A nanobody against a DUF86 domain-containing protein

A glutamate sits in the middle of an acidic helical face, among further carboxylates and a few hydrophobic side chains. It marks our site on a DUF86 domain-containing protein from Fastidiosibacteraceae. Every structure and outcome here is a computed prediction, and none comes from an assay.

Target: MIAERLQIFAKRMDKLNKHIKALDEYKALIDQMLKRQNIYNPQIFENLAVQDKAVLDAYLKRFSSVQDFLGAKIWSMMFGFVGIPAKAMTEVLYHAVKEGILDSLENWIEIREIRNELAHDYPDELEDALRDLQFCVDRYDALKAYYDNTLAFCAKHKVLK

Starting nanobody: QVQLQESGGGLVQAGGSLRLSCAASGSIRGITLSTWYRQAPGKQREWVATMVRRGELFYASSVEGRFTLSRDNAKNTVYLQMNSLKPEDTAVYYCNLYDYGVNYWGQGTQVTVSS

Predicted structure:
């Protein structure tokens, strides 16, 4: 039923919004840390308070959740409502680029690869881990843009209220 | 900076195979994305396949099952094995390496598939 599928989609968008709000809060805390010191310097990083390191971990978790939820739960379903058949990840990403939601397929895949390496295989050298941490923090604006463009697509095509 | 040279293109009959090589002037170890694109005359550049640093592979639906992307870090070379070629695969094929927002491009190699 289309009405039931729209309700499921609305719940997914609500959950995505909660992830975004948490991400925003952690990003603001990271920005405050960065005003005080260069947290990407290995010696400074190792001496960070436990609470500050916890914020960085929470940020990475929410960053990953937002990206995965957009790609795996939101865009495929969203495109279905407007008659765009996209089931494979690369098809979904292609359509997101064509609709102006995503800037490039390469940027999306790179972000996903680097955050996964940081979360799962943790680079052997601290300097490499901090480079990838900085990369993920710097890509906050990109992820927010993808979310905002998703909302704009939904409004344009009346997928949500 | 890394310079890329594609090779292995040419003329082949439909159903045939070609292997494209993309040789890099420097180390490709640690490169985040290795990608092939193609462009047919009068058309937009089309994404073909990407390999991420850890080896996960992504293919365009038009080539999945027929093309295989691989990498040899010791030779600093990326490969595209193209099997069961069709006339619609005719294009200039471009190698791209993408790393932390920086693109490296080859000049392309022509692939022509006759019917």
């Amino acid at each position: 039923m289309i009405a039931e599928r729209l309700q499921i989609f609305a719940k997914r968008m609500d959950k995505l919004n909660k992830h975004i709000k948490a991400l925003d809060e952690y990003k603001a805390l990271i920005d405050q840390m960065l005003k005080r010191q260069n947290i990407y310097n290995p010696q400074i990083f190792e001496n960070l308070a436990v609470q500050d390191k916890a914020v960085l971990d929470a940020y990475l978790k929410r960053f990953s959740s937002v990206q995965d939820f957009l790609g795996a739960k939101i865009w495929s379903m969203m495109f279905g409502f407007v008659g765009i058949p996209a089931k494979a990840m690369t098809e979904v990403l292609y359509h997101a680029v064509k609709e102006g939601i995503l800037d490039s397929l390469e940027n999306w895949i790179e972000i996903r690869e680097i955050r996964n390496e940081l979360a799962h295989d943790y680079p052997d050298e601290l300097e490499d881990a901090l480079r990838d941490l900085q990369f993920c923090v710097d890509r906050y604006d990109a992820l927010k843009a993808y979310y905002d463009n998703t909302l704009a697509f939904c409004a344009k095509h009346k997928v949500l209220k | 900076q890394v310079q890329l040279q594609e090779s292995g293109g040419g003329l082949v009959q439909a159903g045939g195979s070609l292997r494209l090589s993309c040789a890099a002037s420097g180390s490709i170890r640690g490169i985040t994305l290795s990608t092939w694109y193609r462009q047919a005359p009068g058309k937009q550049r089309e994404w073909v396949a990407t390999m991420v640093r850890r080896g996960e592979l992504f293919y365009a639906s038009s080539v999945e099952g027929r093309f295989t992307l691989s990498r040899d870090n010791a030779k600093n070379t990326v490969y595209l094995q193209m099997n069961s070629l069709k006339p619609e695969d005719t294009a200039v094929y471009y190698c791209n390496l993408y790393d932390y927002g920086v693109n490296y491009w080859g000049q392309g190699t022509q692939v022509t598939v006759s019917s």

That glutamate is the target's E110. Numbering runs sequentially along each chain, not by an antibody scheme. Substitutions are always in the binder, and each round is compared with the incumbent, the best design so far.

1. Problem: T32 in CDR1 rests against the target's E110 and I114. Y100 in CDR3 lies against I114, R131 and F135 and hydrogen-bonds to E110, R131 and D132. What does T32N+Y100D do? Solution: The variant is expected to be a much weaker binder, with no reliable placement on the target. Aspartate probably suits this spot poorly, removing a ring and adding negative charge near D132, though N32 may contribute.

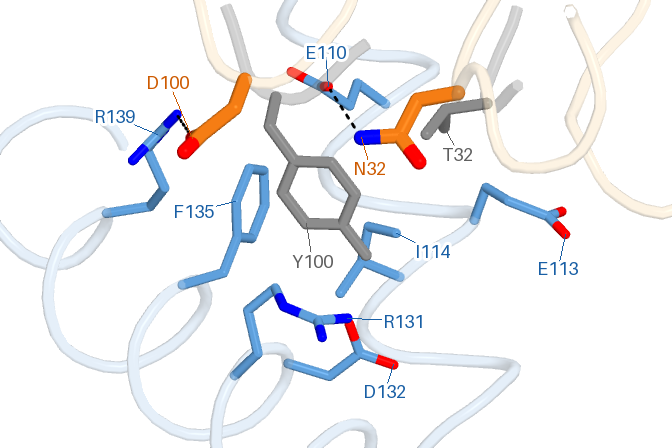
T32N and Y100D near the target's E110, I114, R131 and F135, with old side chains gray, new ones orange and target residues blue. The close-ups each come from a single predicted structure, whose polar contacts are dashed; the text goes by what most predictions agree on, which may be fewer bonds.

2. Problem: L33 touches the target's E106, I109 and E110, while F58 in CDR2 covers M89 and T90. How does L33H+F58E fare? Solution: We expect a far weaker binder. No convincing complex emerges, plausibly because both hydrophobic contacts turn polar together.

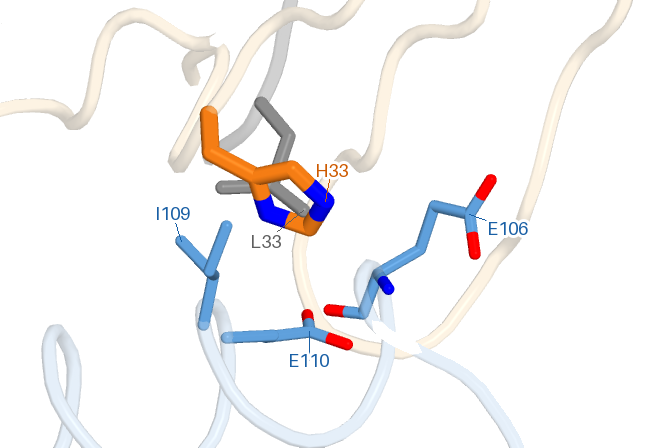
L33H with the target's E106, I109 and E110.

3. Problem: R53 in CDR2 pairs with the target's E117 but sits near the like-charged R131. Y59 grazes T90, and Y100 spans I114 to F135. What follows from R53H+Y59F+Y100E? Solution: Much weaker binding is expected, and the docking is uncertain. Another acid at 100 is a suspect, but the substitutions cannot be separated.

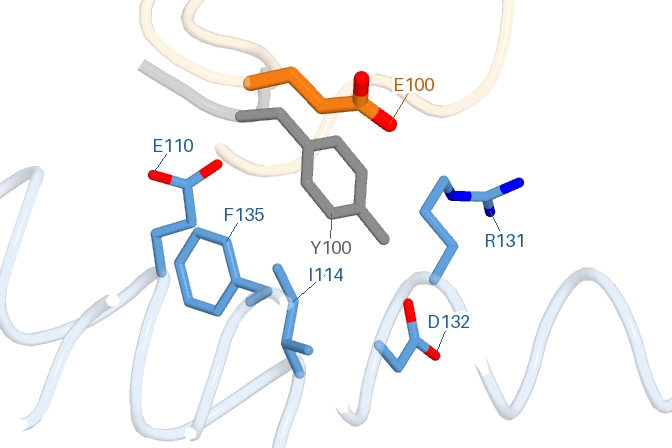
Y100E with the target's I114, R131, D132 and F135.

4. Problem: V52 leans on the target's E113, and R53 lies between E117 and R131. What about V52T+R53M? Solution: This is expected to be a stronger binder and becomes the incumbent. T52 hydrogen-bonds to E113, and M53 rests against it. The binder's T32 also gains a hydrogen bond to E110, and R54 a salt bridge to E113. A hydroxyl on a valine-shaped side chain and relief from R131 repulsion could both help.

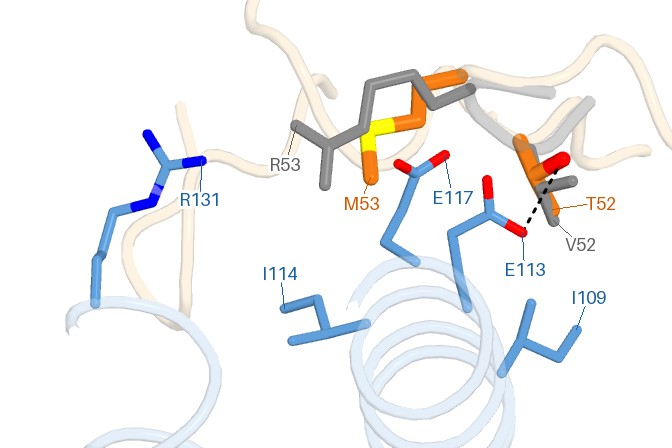
V52T and R53M near the target's E113, E117 and R131.

5. Problem: L33 contacts the target's E106, I109 and E110, and Y98 in CDR3 lies over E106 and E110. Where does L33P+Y98K lead? Solution: The expectation is a weaker binder. K98 forms a salt bridge with E110 and a hydrogen bond with N107, but P33 keeps only E110, and the binder's T32 loses its contacts. Proline may distort CDR1 enough to outweigh the new charge pair.

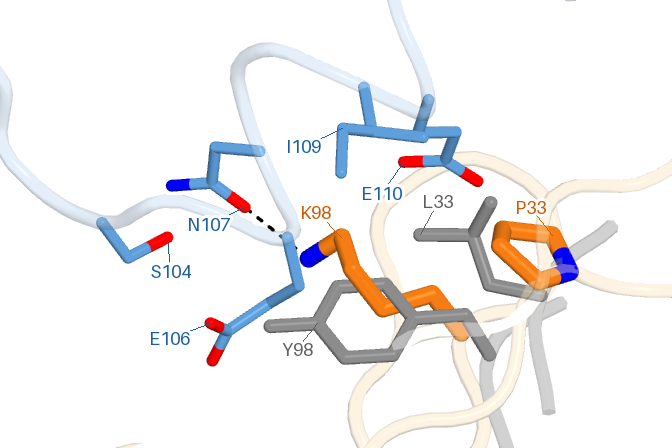
L33P and Y98K near the target's E106, N107, I109 and E110.

6. Problem: T52 hydrogen-bonds to the target's E113, and Y100 lies along I114, R131, D132 and F135. How does T52Y+Y100E compare? Solution: It is expected to bind far more weakly, and no dependable arrangement is found. Tyrosine may crowd position 52, while glutamate at 100 again brings acid to acid.

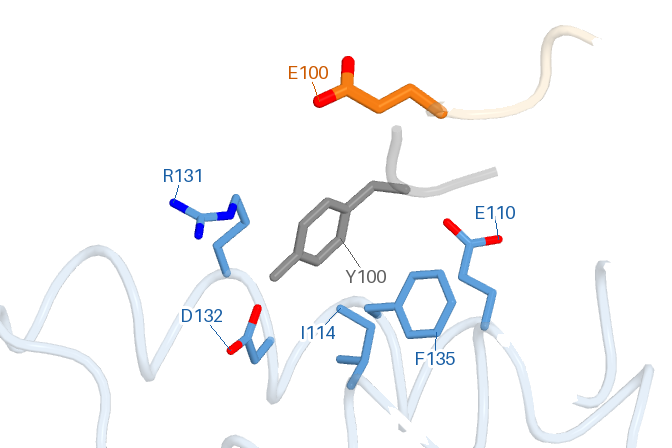
Y100E beside the target's E110, I114, D132 and F135.

7. Problem: T52 bonds to the target's E113, and E56 pairs with R112 while sitting near E113's like charge. What happens with T52S+E56D? Solution: A weaker binder is expected. S52 keeps the hydrogen bond, but D56 loses R112 and stays near E113, and the binder's F58 leaves M89. The shorter acid seems to keep the repulsion without the attraction.

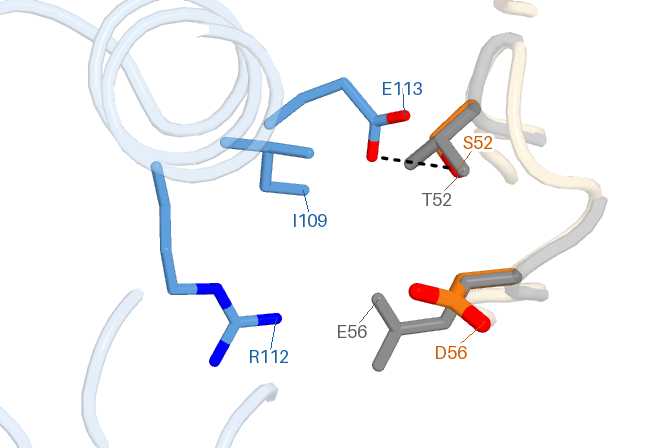
T52S and E56D with the target's I109, R112 and E113.

8. Problem: L33 and F58 both touch the target's I109, and R54 in CDR2 forms salt bridges with E113 and E117. What comes of L33I+R54N+F58P? Solution: Expect a much weaker binder, whose position cannot be settled. Proline removes the ring covering M89 and T90 and may bend the backbone, although any of these substitutions could matter.

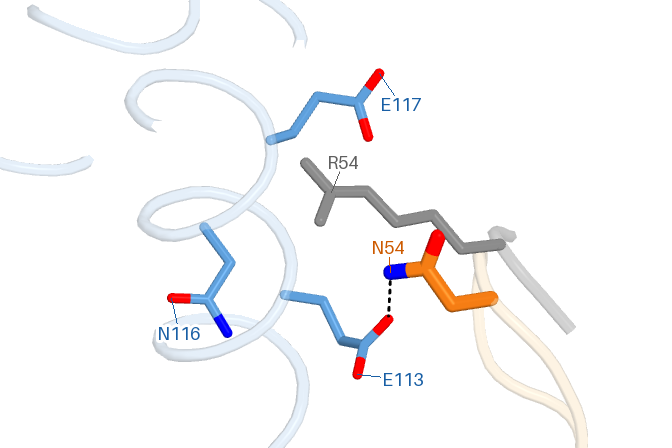
R54N with the target's E113, N116 and E117.

9. Problem: L33 sits against the target's E106, I109 and E110, T50 brushes E106, and T52 bonds to E113. What of L33Y+T50P+T52V? Solution: The result is expected to be a far weaker binder, without a trustworthy docking. The starting design accommodates V52, so bulk at 33 or proline at 50 is the likelier cause.

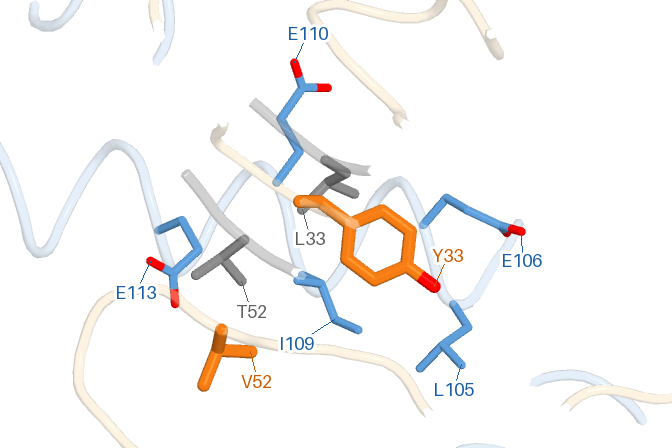
L33Y and T52V near the target's E106, I109, E110 and E113.

10. Problem: S34 has no lasting contact with the target, and M53 touches E113. How does S34H+M53R do? Solution: This one is expected to be a weaker binder. R53 regains E117 but also its closeness to R131, and H34 stays out of contact. Repulsion or an indirect effect of histidine could be responsible.

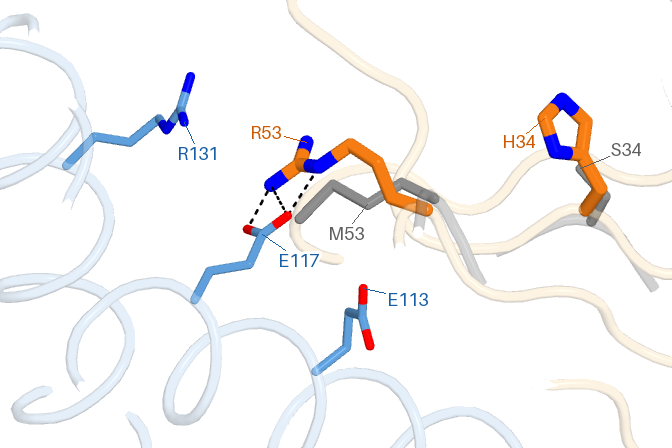
S34H and M53R, shown with the target's E113, E117 and R131.

11. Problem: S34 is out of contact, E56 lies between the target's R112 and E113, and Y98 covers E106 and E110. What does S34M+E56Q+Y98R bring? Solution: A stronger binder is expected, and it takes over as incumbent. R98 keeps the tyrosine's contacts, adding a salt bridge to E110 and a hydrogen bond to N107. Q56 only skims R112, M34 makes no steady contact, and the binder's R54 reaches D121. A more positive binder plausibly suits this acidic face.

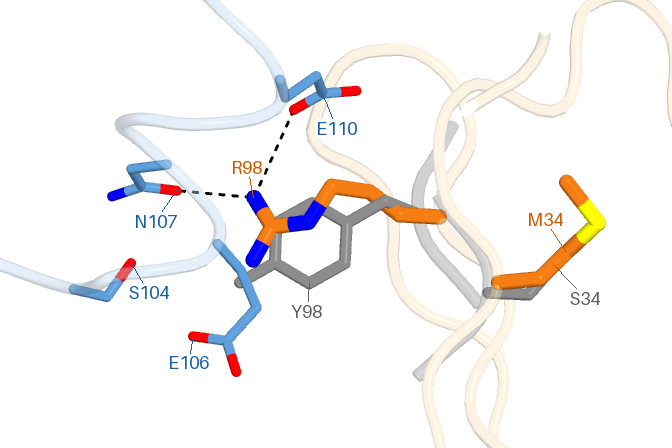
S34M and Y98R, shown with the target's E106, N107 and E110.

12. Problem: M53 rests on the target's E113, and D99 in CDR3 scarcely meets E110. What is the effect of M53R+D99Y? Solution: The pair is expected to give a stronger binder and is carried forward. R53 now bridges E117 and D132, Y99 hydrogen-bonds to R131, and the binder's W47 slips off T90. Unlike in round 10, R53 avoids R131, so its value seems to depend on its surroundings. Removing the acid at 99 may also help.

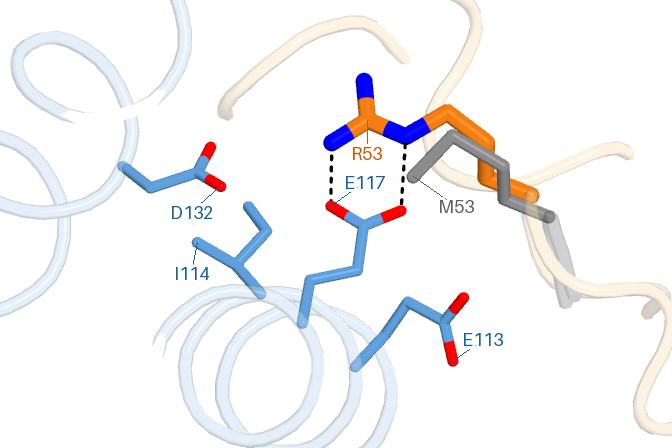
M53R with the target's E113, E117 and D132.

13. Problem: M34 makes no steady contact, while R98 engages the target's E106, N107 and E110. How does M34I+R98I turn out? Solution: We expect a weaker binder. I98 touches only E106, and the binder's R53 loses D132. Isoleucine can supply neither charge nor a side-chain hydrogen bond, which probably explains the decline.

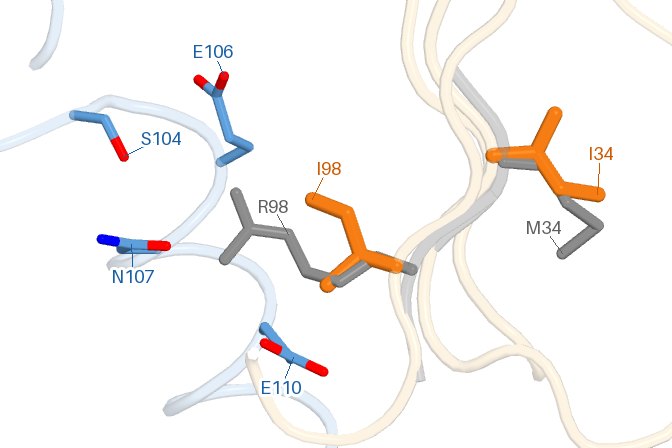
M34I and R98I, shown with the target's E106, N107 and E110.

14. Problem: R98 forms a salt bridge with the target's E110, and G101 bonds to it through the backbone. What does R98Q+G101D change? Solution: The design is expected to be a much weaker binder. Q98 hydrogen-bonds to N107 and E110, and D101 pairs with R139, but both original links to E110 are gone. The new interactions apparently cannot replace them.

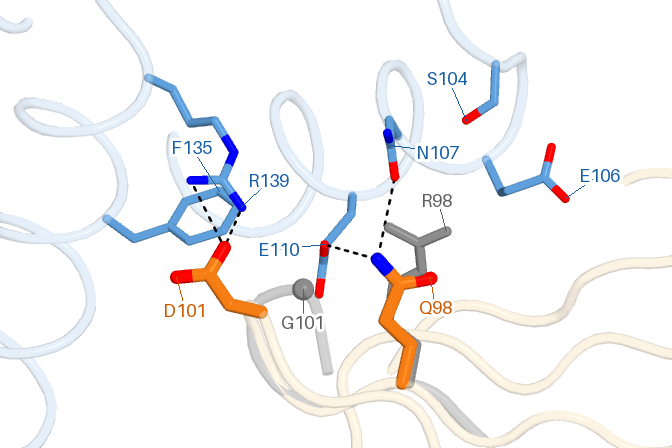
R98Q and G101D near the target's N107, E110 and R139.

15. Problem: T52 bonds to the target's E113, R53 to E117 and D132, and R98 to N107 and E110. What results from T52K+R53Q+R98I? Solution: A far weaker binder is expected. K52 pairs with E113 but approaches R112, Q53 loses contact, and I98 offers only packing. CDR1 also shifts, with I31 meeting I114 as T32 lets go. Losing both arginines is a likely cost.

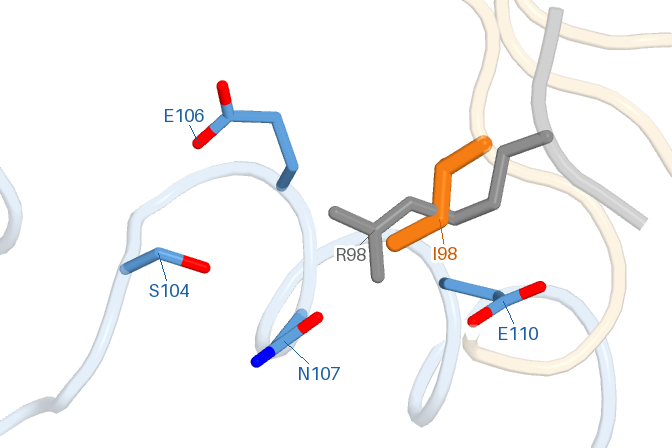
R98I beside the target's S104, E106, N107 and E110.

16. Problem: L33 touches the target's E106, I109 and E110, R53 pairs with E117 and D132, and R54 with E113. Where does L33I+R53I+R54G land? Solution: It is expected to be a much weaker binder. I33 moves toward E113, leaving E106 and I109, while I53, G54 and the binder's T32 all disengage. Lost charge and a displaced CDR1 probably combine.

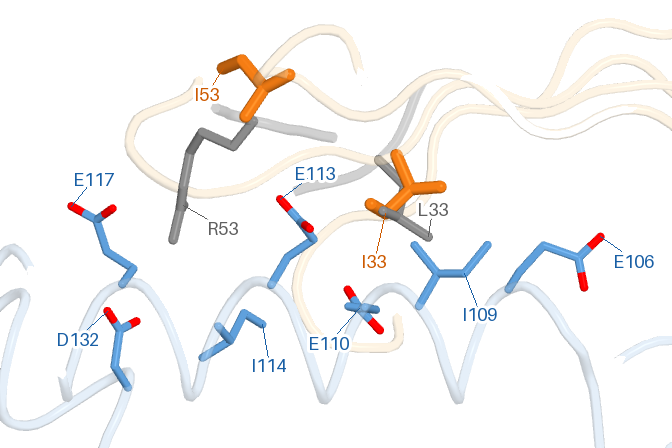
L33I and R53I near the target's I109, E110, E113 and E117.

17. Problem: R53 and R54 pair with the target's acids, and Y100 lies along I114, R131, D132 and F135. What about R53F+R54P+Y100S? Solution: Far weaker binding is expected. F53 finds no steady partner, P54 hardly reaches E113, and S100 retains only the backbone bond to E110. The binder's T52 and Y99 lose their hydrogen bonds too, suggesting that both loops loosen.

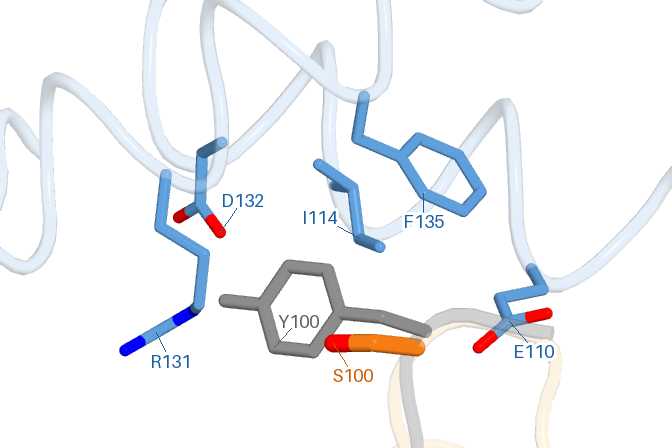
Y100S with the target's E110, I114, D132 and F135.

18. Problem: R54 touches the target's N116 and E117 and holds E113 by a salt bridge and a backbone bond. Y59 grazes T90. How does R54S+Y59S fare? Solution: It is expected to bind about equally well, so the incumbent stays. S54 hydrogen-bonds to E113 through both backbone and side chain, and S59 still grazes T90. Arginine at 54 thus seems dispensable when these bonds are available.

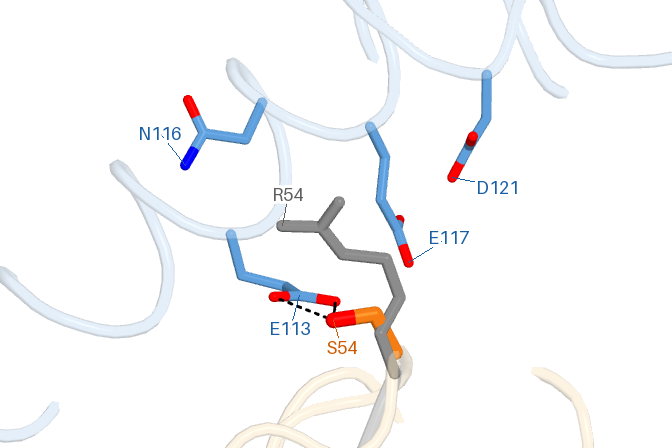
R54S with the target's E113, N116, E117 and D121.

The best design is that of round 12, carrying S34M+V52T+E56Q+Y98R+D99Y relative to the start, with R53 restored. Its modelled interface is confident, and it is expected to be a much stronger binder than the starting nanobody.

Final nanobody: QVQLQESGGGLVQAGGSLRLSCAASGSIRGITLMTWYRQAPGKQREWVATMTRRGQLFYASSVEGRFTLSRDNAKNTVYLQMNSLKPEDTAVYYCNLRYYGVNYWGQGTQVTVSS

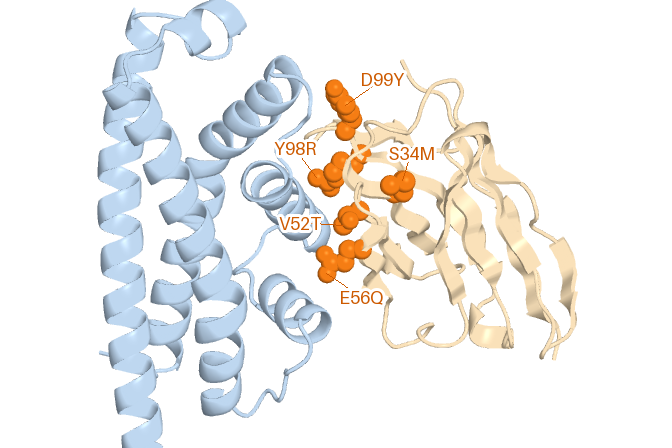
The final complex, with the target pale blue, the binder pale orange and side chains that differ from the start as orange spheres.

What does this target want? The predictions favor positive charge and hydrogen-bond donors facing its acids. The target's E110 is met by the binder's R98, T32 and the backbone of Y100 and G101. E113 is met by a small hydroxyl side chain at 52 and by position 54, where arginine or serine serves. R53 is favored when it can reach both E117 and D132, alongside Y99 bonding to R131.

The predictions also favor keeping the hydrophobic contacts: L33 against the target's I109, F58 over M89 and T90, and Y100 across I114 and F135. They argue against acids at 100 or 101, a shortened acid at 56, large residues at 52, uncharged replacements for R98, and prolines in the contacting loops. Since substitutions always come in groups here, each of these preferences remains an inference.